# Exploring a nanobody interface with a DUF6197 family protein

The target is a DUF6197 family protein from Bradyrhizobium sp. SZCCHNS3053.

Target sequence: MRKISELLTDARAIIEDKSHWTQEAHARRANGDAVFADDPGAVCFCADGAMRRAAGTTTNAKTGKLIHDDADSQYMSARNYMHVAALRVSGRAAYMGINDGDFDVPGMDPHTAILAVFSAAIDRAKSAEEIGFNGPGSA

Starting nanobody, numbered sequentially along the chain: EVQLVESGGGLVQPGGSLRLSCVGSGRTVSTHAMGWYRQAPGQEPEFLARITRRGNTTYADSVKGRFTISRDLAKSTVYLQMDYLKPEDTAVYYCNALPPYTVTSAWGQGTQVTVSS

The predicted pose of the binder on its target:
């Protein structure tokens, strides 16, 4: 499985260009339609959608919920890093509130703020991985 | 049940202006992302503009600078101001409503806009 810092880095890269970023939808097609993050036509993503896409999660089309597998587990780990980073950046753990502009982060628009949250999450994930386990079968 | 009713369409000369209205039932306009689309005969529907619950707006490149989406929450109404109209703007115009982070929109019945001399 991929390192969580690499997943977070890939997700950040997806939305680094503002034209590939969106609000109030996991993802959108070029025609503006809201879609799930695994839709093959998706061209822009919110922060959460970017992590879902980068992790390779699969959405049950009937229920709208994620399939519980290794990709979902990695996405949930990345999401936890984002919650902690959001708390440090804004004083609130709700990173999607930062993405959607539900509250202000002083000195930053929502896109700039969510990229800062990703950067902080990546740094912390890398630090944890650099002091990680060297037990049997270590990575 | 979400119900959306568009109005304000009609015949206008090139270079003219129209303001479309979309009245939404209940609290739809304040609780949904609201959007405008248009469809000309034989064409796929085209996204024009969206306003989020928080009031953030997005425009298609084809109408940016000419069209303005707005809303009046007290009147449960979303507007599309269309300026500098061209014959290629002729279409049926639809509003839609989408709860955040869902993929199934509610649609109005549409209002015809015809731009012709």

All structures and effects described here come from a structural model, so they are plausible predictions that no experiment has checked.

## 1. Y101K

Problem: The binder's Y101, in CDR3, lies against target E24, A25, H26, M96 and D100. It hydrogen bonds to D100 and the E24 backbone, including a link between the two main chains. What does Y101K do?

Solution: This mutation is predicted to destabilize the complex severely, and the model cannot place the mutant with confidence. Lysine might seem a good partner for the acidic residues here, but its thin, flexible chain probably cannot replace a broad ring.

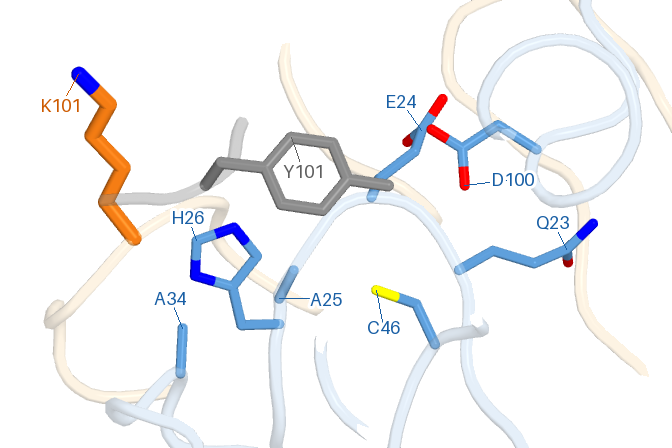
Y101K near target E24, H26 and D100, with the old side chain gray, the new one orange and target residues blue. Throughout, dashed lines are the polar contacts of just the one model drawn; a bond that most other predictions lack is treated as absent in the text.

## 2. Y101T

Problem: The starting design is still the running best. Its Y101 spans the target's E24–H26 loop and the helical M96 and D100. Can Y101T, which retains a hydroxyl, do the same job?

Solution: A large destabilization is predicted, with no dependable binding geometry. Threonine holds its hydroxyl close to the backbone, so it likely falls short of target D100 and leaves the ring's space empty.

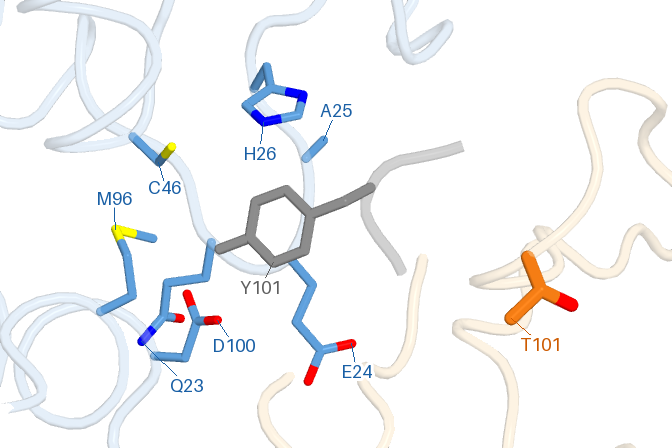
Y101T, overlaid on the earlier design's pose, with target E24, H26, M96 and D100.

## 3. P100K

Problem: The binder's P100, also in CDR3, rests against target E24. What happens when P100K puts a positive charge beside this glutamate?

Solution: The mutant is predicted to form a much less stable complex, and its placement is uncertain. Proline restricts the backbone and may hold the neighboring Y101 in position, a role that lysine's charge would not replace.

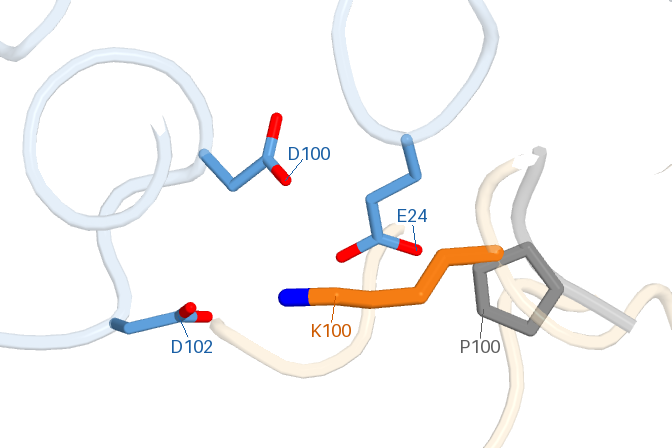
P100K with target E24, D100 and D102.

## 4. Y101H

Problem: Y101H keeps an aromatic ring where the binder's tyrosine meets target H26 and M96 and hydrogen bonds to D100. How does the exchange fare?

Solution: It is predicted to destabilize the complex greatly, and no reliable pose emerges. Histidine is shorter and more polar than tyrosine, so it may be unable to cover the same surface while reaching target D100.

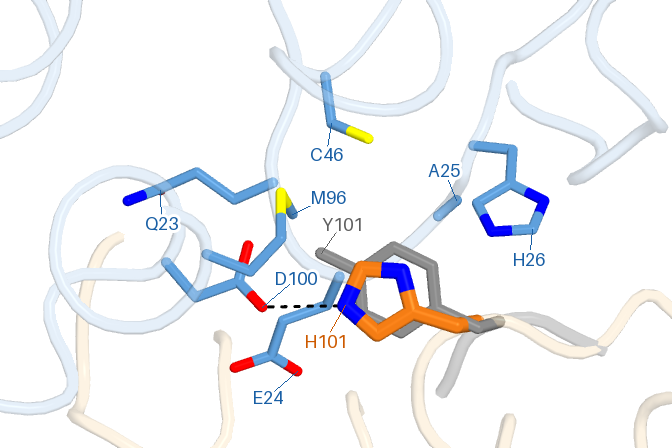
Y101H with target E24, H26, M96 and D100.

## 5. Y101G

Problem: The binder's Y101 engages target E24 through its main chain, besides touching A25, H26, M96 and D100. Is the main chain sufficient in Y101G?

Solution: The model predicts a major loss of stability and gives no trustworthy arrangement. Together, the substitutions here suggest that the site needs tyrosine's combination of a large ring and a hydroxyl at its tip.

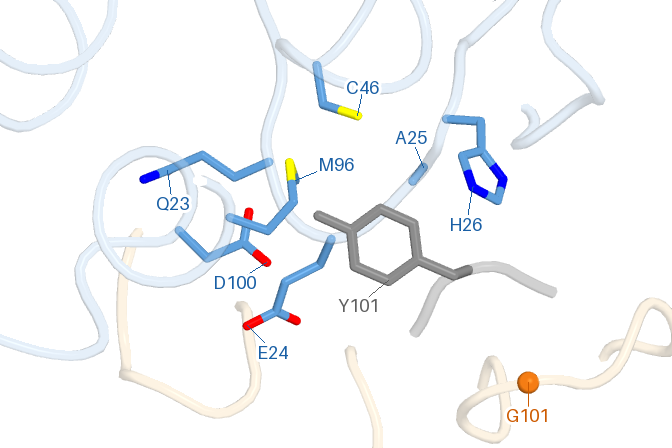
Y101G, superimposed on the earlier design's pose, with target E24, H26, M96 and D100.

## 6. R50H

Problem: The binder's R50, in CDR2, lies against R28 on a target strand, bringing like charges together. What follows from R50H, which largely removes the binder's charge there?

Solution: R50H is predicted to destabilize the complex, leaving its geometry unresolved. Arginines can stack their flat ends despite their charge, and that contact may be worth more than relief from repulsion.

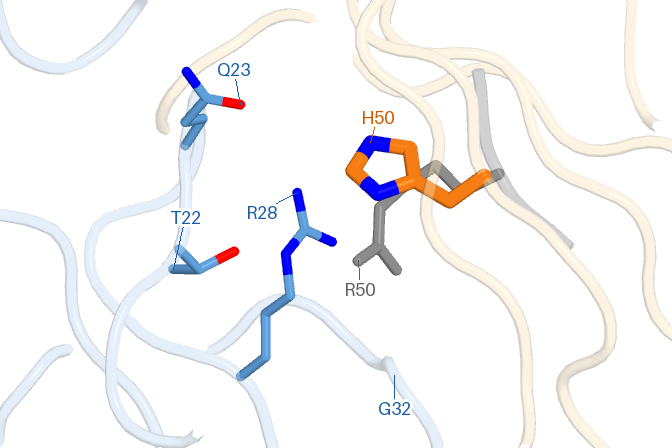
R50H with target T22, Q23, R28 and G32.

## 7. T102Y

Problem: The binder's T102, in CDR3, only grazes target A34. How does the complex respond to the larger side chain of T102Y?

Solution: The prediction is a less stable complex, without a well-defined pose. The contacts do not explain why, although a bulky ring could disturb the loop between the binder's Y101 and V103.

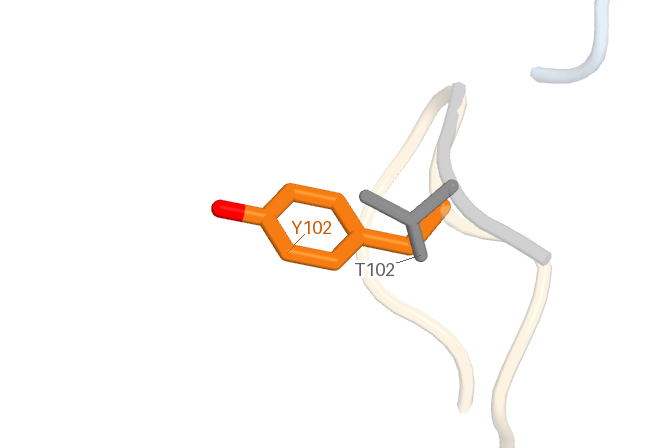
T102Y, with no target residue near enough to be drawn.

## 8. R50Q

Problem: R50Q offers a neutral, flexible amide in place of the binder arginine that touches target R28. Does this suit the site?

Solution: The mutation is predicted to destabilize the complex sharply, and the model finds no convincing fit. Both glutamine and histidine are shorter than arginine, which suggests that its reach or shape matters. Why glutamine fares so poorly is unclear.

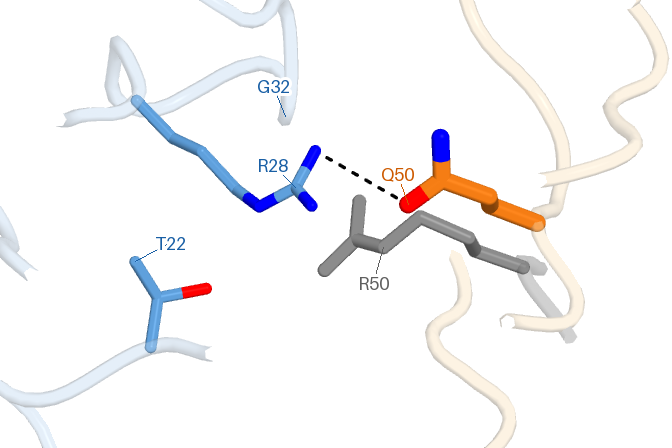
R50Q with target T22, R28 and G32.

## 9. R54Y

Problem: In CDR2 of the unchanged starting design, R54 contacts target D102 and forms a salt bridge with it. What is the effect of R54Y?

Solution: R54Y is predicted to stabilize the complex and becomes the running best. The tyrosine lies along target D100, G101 and D102, although D102 loses its salt bridges to both this position and the binder's R53. Glycine leaves the target backbone accessible to a flat ring, and this wider contact probably outweighs the lost charge pairs.

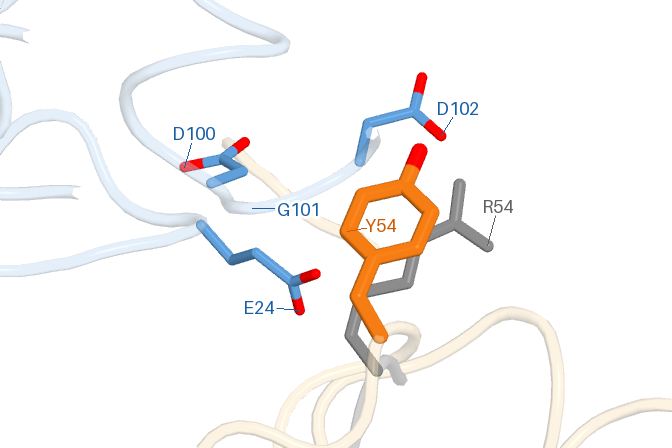
R54Y with target D100, G101 and D102.

## 10. A33S

Problem: The running best now carries R54Y. Its A33, in CDR1, makes only slight contact with target E24. What does adding a hydroxyl through A33S do?

Solution: A large gain in stability is predicted, and A33S/R54Y becomes the running best. The serine sits against target E24 and hydrogen bonds to it, likely satisfying the carboxylate with little added bulk. Nearby, the binder's T52 gains contact with target Q23, and the binder's N56 trades a hydrogen bond to the target's D100 backbone for one to Q23.

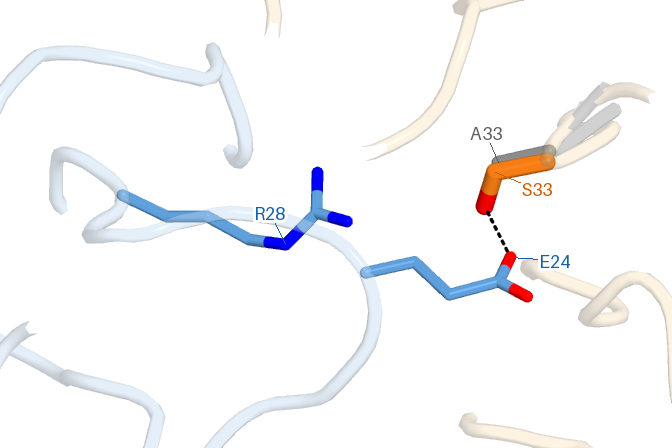
A33S with target E24 and R28.

## 11. T52E

Problem: In the A33S/R54Y binder, T52 of CDR2 touches target Q23 and E24, with target R28 nearby. How does the negative charge of T52E affect the complex?

Solution: It is predicted to destabilize the complex substantially. The glutamate keeps both contacts and forms a salt bridge with target R28, but it also sits close to the negative E24. The binder's S33 loses its contact and hydrogen bond with E24, and its framework Y37 loses a hydrogen bond to the target's G32 backbone. Repulsion and these disruptions probably cost more than the salt bridge returns.

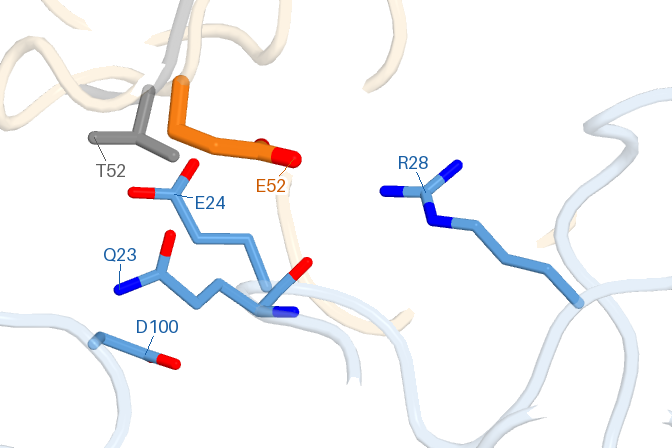
T52E with target Q23, E24 and R28.

## 12. S33G

Problem: S33 in the running best touches and hydrogen bonds to target E24. What happens when S33G removes the side chain?

Solution: The predicted complex is far less stable. Glycine scarcely reaches target E24, and other contacts disappear too: binder R53's salt bridge with target D100, binder L98 with target A34, and binder Y101 with target C46. Since neither alanine nor glycine matches serine, the hydroxyl is the likely source of its advantage.

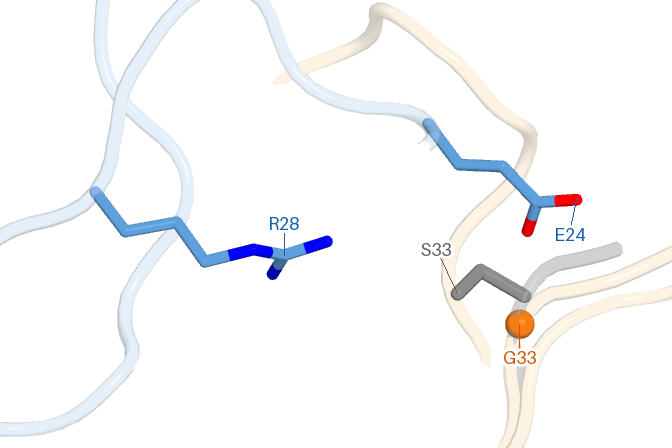
S33G with target E24 and R28.

## 13. V103F

Problem: The binder's V103, in CDR3, nestles against target A34, V35 and F36, where a strand runs into a loop. How does V103F fare on this hydrophobic patch?

Solution: Strong destabilization is predicted, and the mutant cannot be positioned reliably. Phenylalanine suits the patch's chemistry, but it may be too large for the space that valine fills.

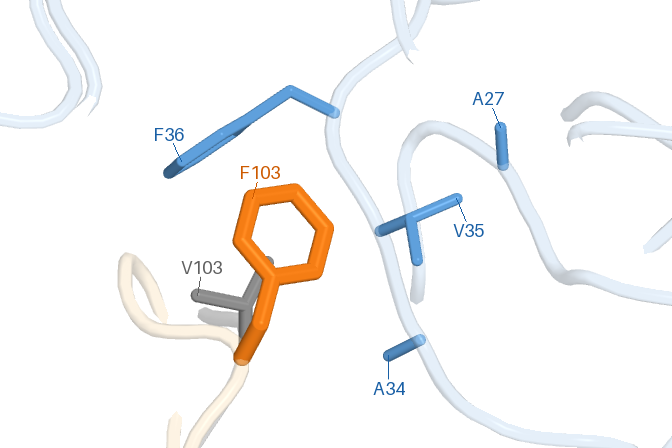
V103F, laid over the earlier design's pose, with target A34, V35 and F36.

## 14. P100A

Problem: P100A puts a small, uncharged side chain where the binder's proline meets target E24. Is it an adequate substitute?

Solution: This mutation is predicted to destabilize the complex heavily, again without a settled pose. Alanine and lysine differ in size and charge yet share this outcome, which points to proline's ring and its constraint on the loop.

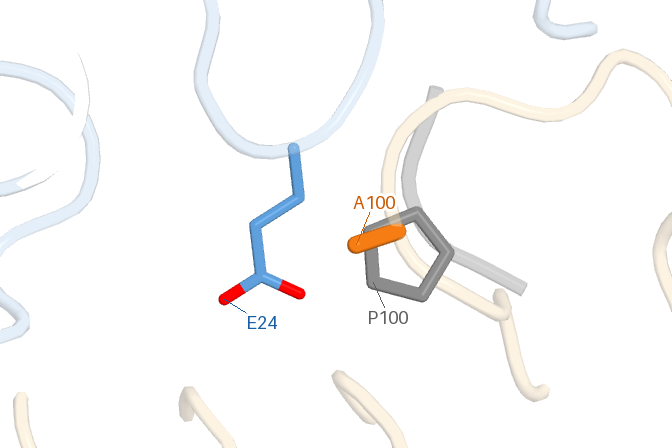
P100A with target E24.

## 15. N56W

Problem: The running best remains A33S/R54Y. Its N56, in CDR2, touches target Q23 and hydrogen bonds to it. What does N56W do?

Solution: The tryptophan is predicted to stabilize the complex, and the mutation is kept. It gives up target Q23, settles against G101 and P110, and hydrogen bonds to the G101 backbone. Its broad ring likely suits the glycine and proline surface, while its ring NH can serve as a hydrogen bond donor.

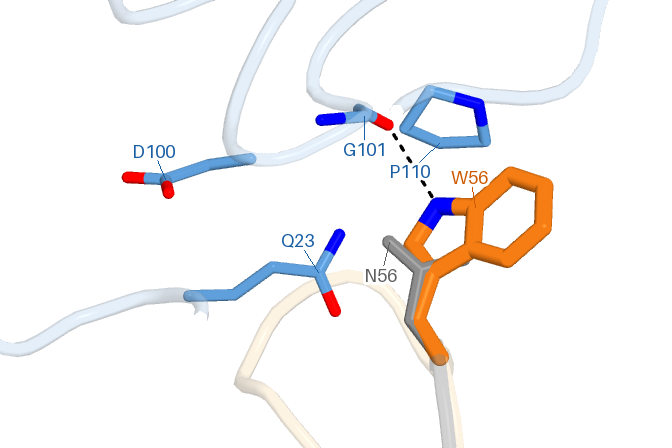
N56W with target Q23, G101 and P110.

## The resulting design

The best design overall is A33S/R54Y/N56W. It is predicted to form a far more stable complex than the starting nanobody, and its interface is modelled with confidence.

Final sequence: EVQLVESGGGLVQPGGSLRLSCVGSGRTVSTHSMGWYRQAPGQEPEFLARITRYGWTTYADSVKGRFTISRDLAKSTVYLQMDYLKPEDTAVYYCNALPPYTVTSAWGQGTQVTVSS

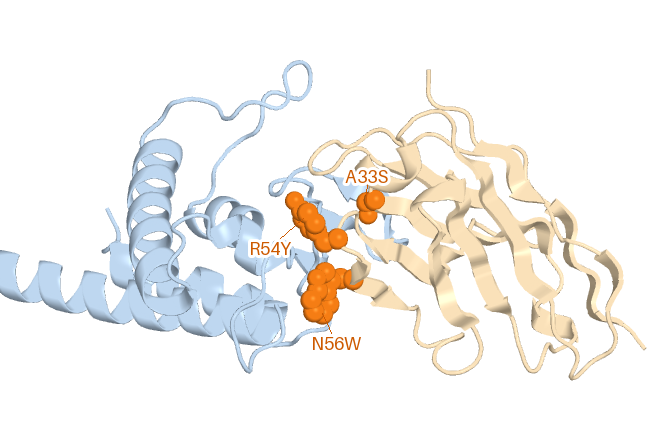
The whole final complex, with the target pale blue, the binder pale orange and the side chains that differ from the start as orange spheres.

## What this target wants from a binder

The predictions favor an interface centered on target E24 and its loop. On the binder, they favor tyrosine at 101 to span that loop and reach target D100, proline at 100, probably to shape CDR3, and serine at 33 to hydrogen bond with E24. The binder's R53, which was never varied, forms salt bridges with target E24 and D100.

Around this center, the model prefers aromatic side chains at binder positions 54 and 56, covering target D100–D102 and P110. It also favors a compact hydrophobic residue at binder 103 against target A34–F36, and arginine at binder 50 despite the neighboring target R28.

The predictions argue against a negative charge at binder 52, bulky rings at 102 or 103, and giving up the serine at 33, the proline at 100 or the tyrosine at 101. Charge pairing alone is a poor guide here, as the favored mutations add close surface contact or a well-placed hydrogen bond.